User: The target is pathogenesis-related protein 1 from an orchid: MAKQMQLWLAAAAMLLAICEAELTTNATEQYLQPHNEARAAVGVAPLQWSRTLASKASTLAAHPPGSSSCDFFNETAYFNYGVNQAVAYVLDSPETVVKLWVEEGRRYYNYACNSCAAPEHKAECESYTQVVWRKTVKLGCGKGGCGKDGSHHICLYYPPGNVPGEKPY

The starting nanobody, numbered sequentially along its chain, is: QVQLQESGGGLVQAGGSLRLSCAASGNVFDIPSMGWYRQAPGKEREFVAGIRPDKPVYADSVKGRFTISRDNAKNTVYLQMNSLKPEDTAVYYCAAFTLYSEDGYWGQGTQVTVSS

Where does it sit?

Reply: The site spans the target's helical residues T52, L53, T76 and A77, strand residues K138 and Y158, and loop residues including S50, F79, N80, Y81, P159 and P160. The nanobody meets it with all three CDRs and framework residue F47. All structures and binding outcomes here are computational predictions, not measurements.

User: What does G35V/G50L do to the nanobody?

Reply: This mutant is expected to be a much weaker binder. Binder G35 in CDR1 and G50 in CDR2 both graze target F79, and after the replacements no reliable pose emerges. Branched side chains may fill space that the ring needs. The starting design remains the template, the best so far on which each mutant is built.

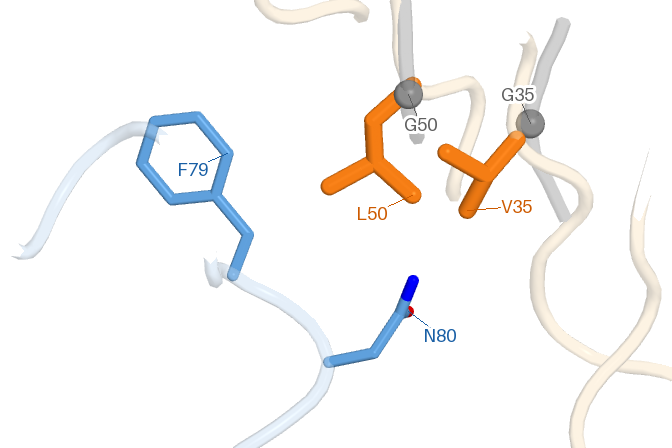
G35V/G50L near target F79 and N80, with old side chains in gray, new ones in orange and target residues in blue. These views use one predicted model apiece and draw its polar contacts as dashes; a bond that most other predictions lack is treated as absent in the text.

User: And S33L/E102R?

Reply: Predicted affinity decreases sharply, with no dependable pose. Binder S33 in CDR1 rests against target F79. Binder E102 in CDR3 forms a salt bridge with target K138, hydrogen-bonds to S50 and, through its backbone, to Y81, and lies against T52, L53 and Y158. Arginine plausibly repels K138, though leucine may also contribute.

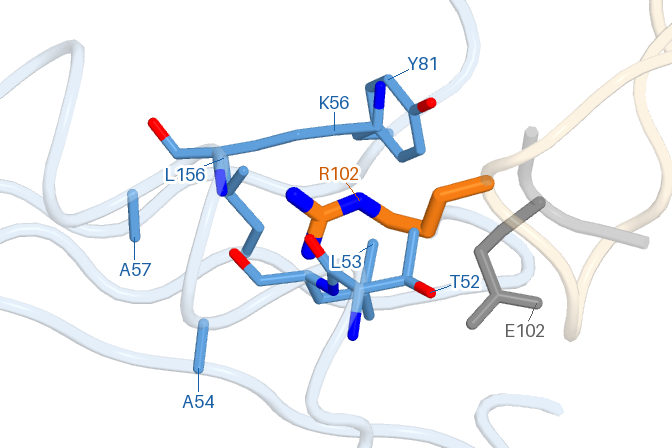
E102R with target T52, L53, K56 and Y81.

User: What about F97W, in CDR3?

Reply: It is predicted to boost binding and becomes the template. Like phenylalanine, tryptophan lies against target F79, N80 and Y158. The position's backbone hydrogen bond to Y158 disappears, while binder Y37 gains one to the backbone of target A77. The broader ring probably fills this largely aromatic patch better.

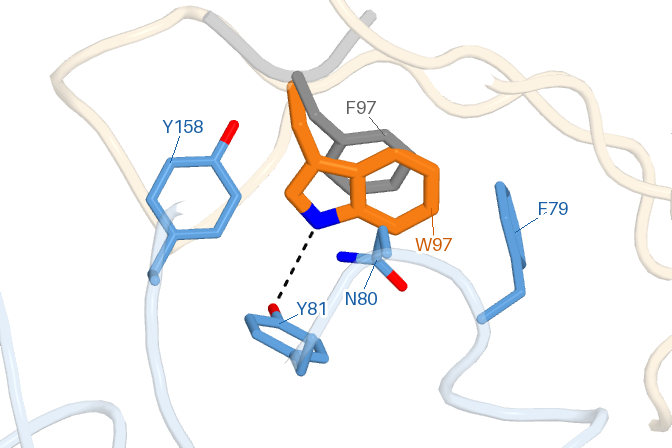
F97W with target F79, N80, Y81 and Y158.

User: How does G50E fare?

Reply: Predicted affinity decreases steeply. The binder glycine's light touch on target F79 gives way to a complex that cannot be modelled reliably. Glutamate likely brings both unwanted bulk and an unpaired charge next to the ring.

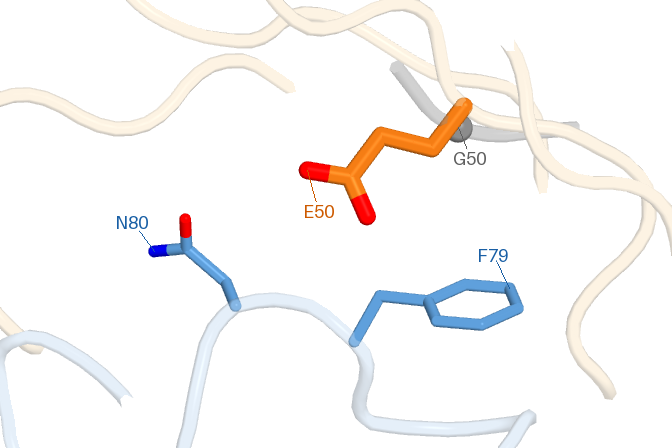
G50E beside target F79 and N80.

User: What happens with W97Q?

Reply: The replacement is predicted to diminish binding greatly, leaving no credible pose. Glutamine can hydrogen-bond, but lacks the flat face that tryptophan presents to target F79, N80 and Y158. That suggests the patch needs an aromatic partner.

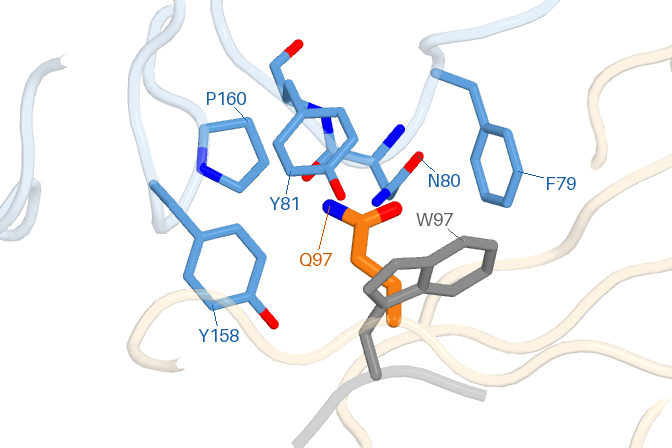
W97Q with target F79, N80, Y81 and Y158.

User: And S33D/G50S?

Reply: A far weaker binder is expected. Both original residues touch target F79, and the mutant has no settled pose. Aspartate puts charge near a hydrophobic ring, and even serine may crowd binder position 50, but their effects cannot be separated.

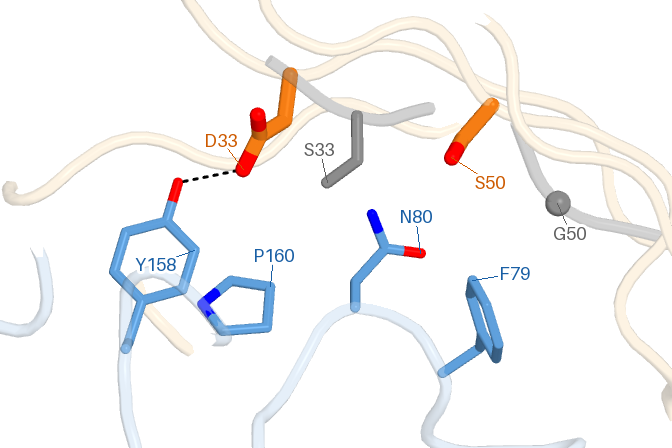
S33D/G50S with target F79, N80, Y158 and P160.

User: What does M34V/V57A do?

Reply: Predicted affinity decreases. Binder position 34 in CDR1 skims target F79 either way. In CDR2, V57 sits snugly against target T76 and F79, which alanine hardly reaches. Binder S33 also loses its packing on F79, and Y37 its bond to target A77. Thinner hydrophobic cover is a likely cause, although M34V could matter too.

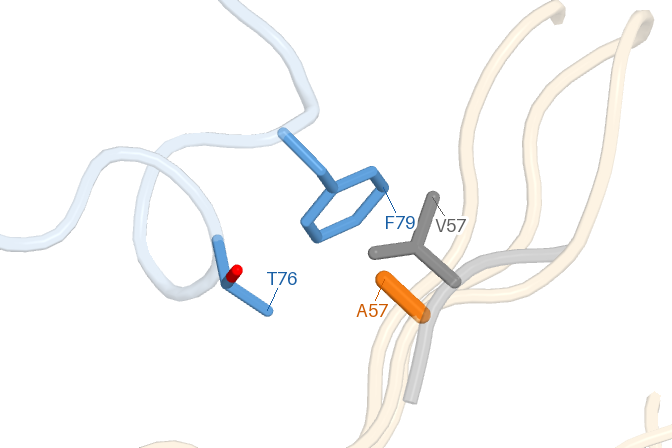
V57A with target T76 and F79.

User: How about G50K/D54S, both in CDR2?

Reply: This pair is predicted to diminish binding severely. Binder G50 borders target F79 and D54 leans on target P164, but the mutant yields no trustworthy pose. Given the result for G50E, crowding by lysine is the likelier cause, though D54S is not tested alone.

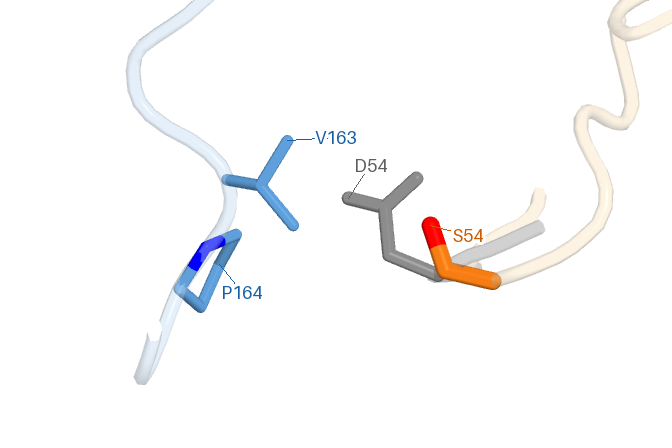
D54S with target V163 and P164.

User: And G50F?

Reply: It is expected to be a much weaker binder, with no reliable pose. A ring might seem a natural partner for target F79, which the glycine only brushes. Since acidic and aromatic replacements each lose the pose on their own, the likely problem is room rather than polarity.

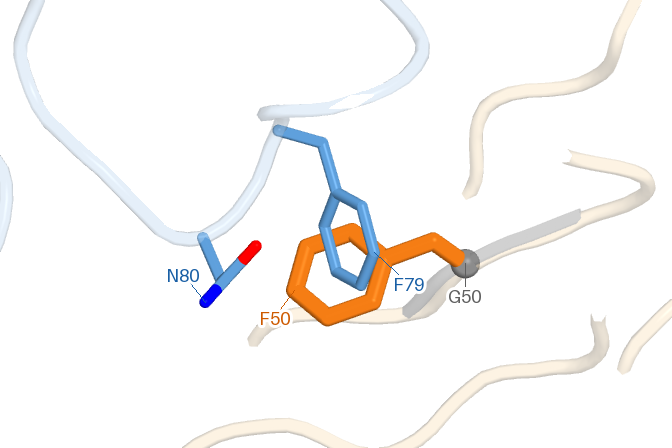
G50F beside target F79 and N80.

User: What comes of S33D/G50F/W97Q?

Reply: Predicted affinity decreases drastically, and the pose is again undefined. All three binder positions border target F79 in the template. G50F and W97Q each suffice for such a loss, so this says little about S33D.

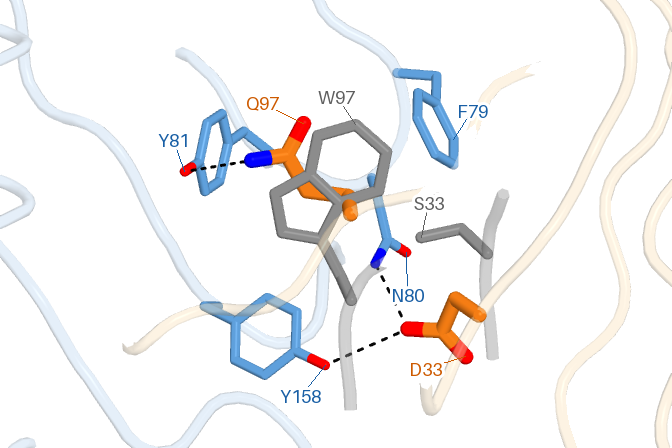
W97Q and S33D with target F79, N80, Y81 and Y158.

User: What about I51P/D54E/E102D?

Reply: The combination is predicted to diminish binding strongly, which the contacts explain poorly. Binder D102 keeps the glutamate's interactions, including the salt bridge to target K138. In CDR2, P51 presses closer to target F79 than isoleucine does, E54 still meets target P164, and P53 gains contact there. However, binder S33 loses its packing on F79, and R52 on target P160. Proline may distort CDR2, but no replacement is isolated.

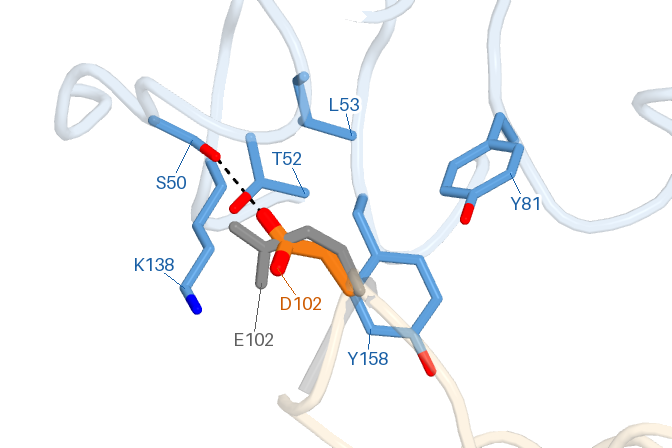
E102D with target S50, T52, L53, Y81, K138 and Y158.

User: And Y58F/L99W?

Reply: Predicted affinity is essentially unchanged, so the template stays. Binder position 58 grazes target T76 with or without its hydroxyl, and position 99 in CDR3 rests on target P159 as leucine or tryptophan. The larger ring finds no new partner.

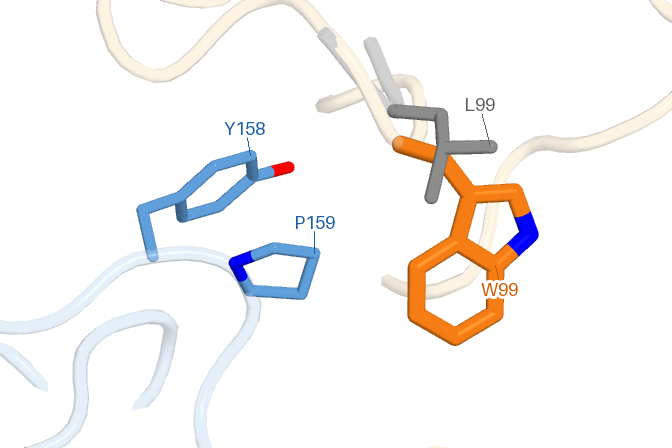
L99W with target Y158 and P159.

User: What does E102K do?

Reply: This mutant is expected to be a far weaker binder. The glutamate's salt bridge to target K138 and hydrogen bond to target S50 give way to no definable pose. Lysine can neither pair with K138 nor accept that bond, so this single replacement supports the need for an acid here.

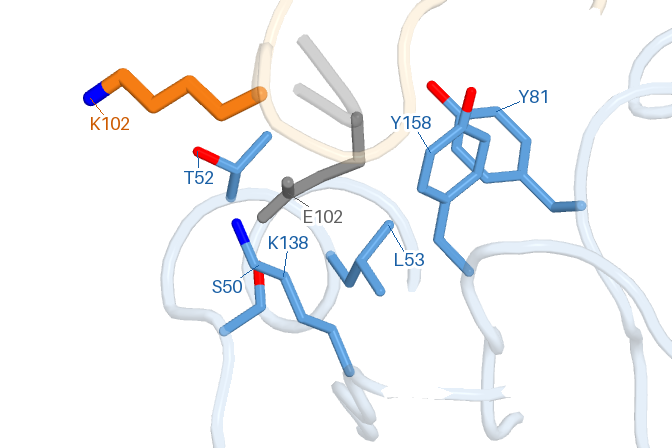
E102K with target S50, T52, L53, Y81, K138 and Y158.

User: How does P53G/S101D fare?

Reply: Predicted affinity increases, and both replacements enter the template. The contacts do not show why. Binder position 53 in CDR2 has no lasting target contact before or after, position 101 in CDR3 still just skirts target Y158, and binder W97 even loses its packing there. Altered loop flexibility or charge might be responsible.

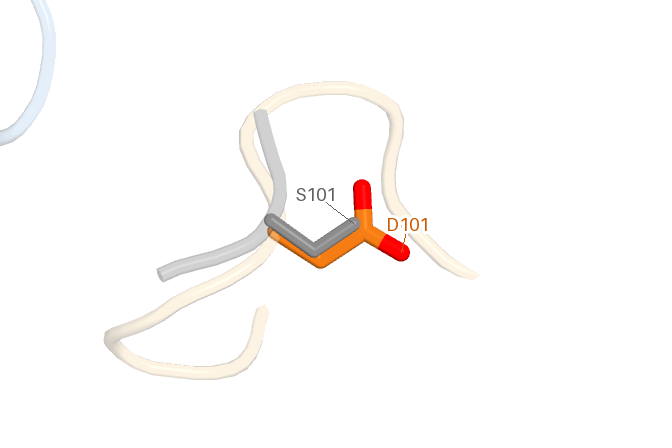
S101D, with no target residue near enough to be drawn.

User: And D54V/L99E/G104P?

Reply: A stronger binder is expected, and this becomes the template. Binder position 54 is by now clear of the target with either residue, and position 99 only brushes target Y158 and P159 in both forms. Binder P104 newly grazes target Y81, and W97 regains Y158, while S33's packing on target F79 and Y37's bond to target A77 are lost. Proline may stiffen CDR3 helpfully, but the gain belongs to the three together.

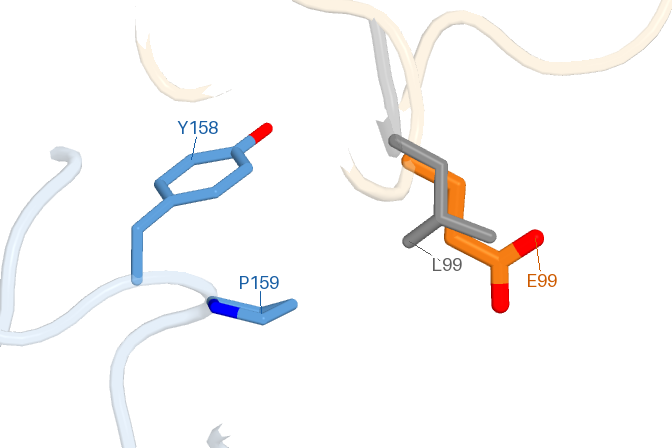
L99E with target Y158 and P159.

User: What about Y100I/E102D/D103M, all in CDR3?

Reply: They are predicted to diminish binding. Binder position 100 stays in faint contact with target K138 and Y158, and position 103 stays against target T52. Binder D102 keeps the salt bridge and hydrogen bonds but no longer packs against T52. Shorter reach may cost something, though the other replacements could share the blame.

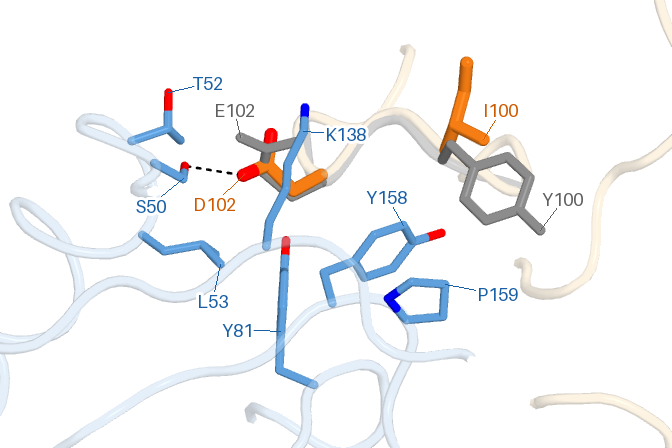
E102D and Y100I with target S50, T52, L53, Y81, K138 and Y158.

User: And S33L/K55S/D101L?

Reply: Predicted affinity decreases greatly. In this template, binder S33 hydrogen-bonds to target N80, whereas leucine instead lies against F79, N80, Y158 and P160. Binder S55 in CDR2 now grazes target P164, and L101 gains a backbone hydrogen bond to target Y158. Binder Y100 adds one to target K138, and D103 a salt bridge to target K56. But binder W97 loses the hydrogen bond it makes to target Y81 in the template. The new contacts apparently fail to offset the lost polar ones, though no single replacement can be blamed.

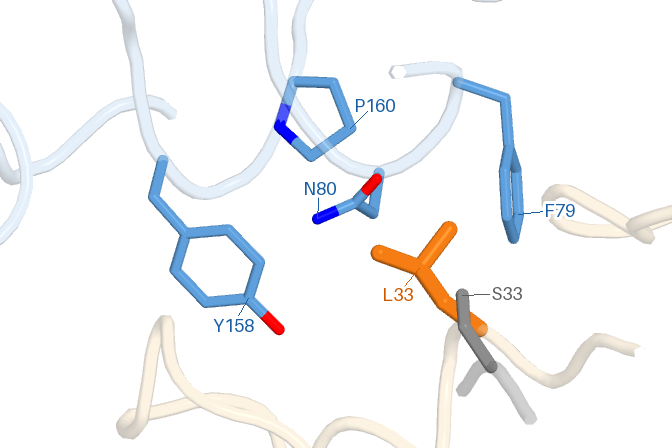
S33L with target F79, N80, Y158 and P160.

User: Which design is best overall?

Reply: The template carrying P53G/D54V/F97W/L99E/S101D/G104P has a confidently modelled interface and is expected to be a much stronger binder than the start: QVQLQESGGGLVQAGGSLRLSCAASGNVFDIPSMGWYRQAPGKEREFVAGIRGVKPVYADSVKGRFTISRDNAKNTVYLQMNSLKPEDTAVYYCAAWTEYDEDPYWGQGTQVTVSS

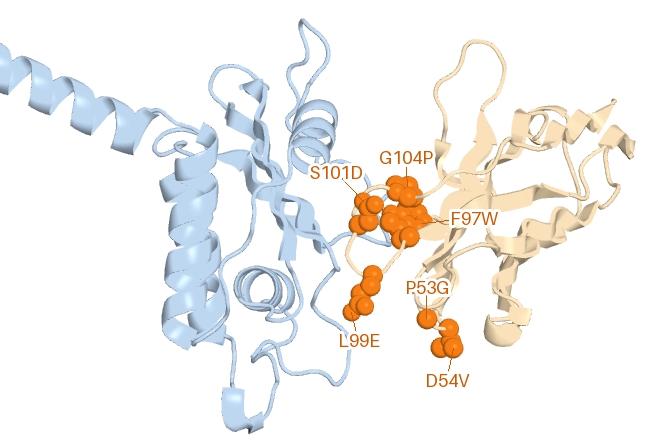
The final complex, with the target in pale blue, the binder in pale orange and side chains that differ from the start as orange spheres.

User: What does this target want from a binder?

Reply: The predictions favor two anchors. One is a large aromatic at binder position 97, with tryptophan the best tried, lying against target F79, N80, Y81 and Y158 and hydrogen-bonding to Y81. The other is an acid at position 102, pairing with target K138 and hydrogen-bonding to target S50. Glutamate is the safer choice, although aspartate appears only alongside other replacements.

Around these, binder F47 and V57 give hydrophobic cover to target T76 and F79, R52 rests on target P160, and the T98 backbone bonds to target Y158. The models favor glycine at binder position 50 and, less conclusively, glycine at 35 and serine at 33. Peripheral positions such as 53, 54, 99, 101 and 104 leave room for tuning. The predictions disfavor added bulk at 50, positive charge at 102 and loss of the ring at 97, and extra contacts alone do not guarantee higher predicted affinity.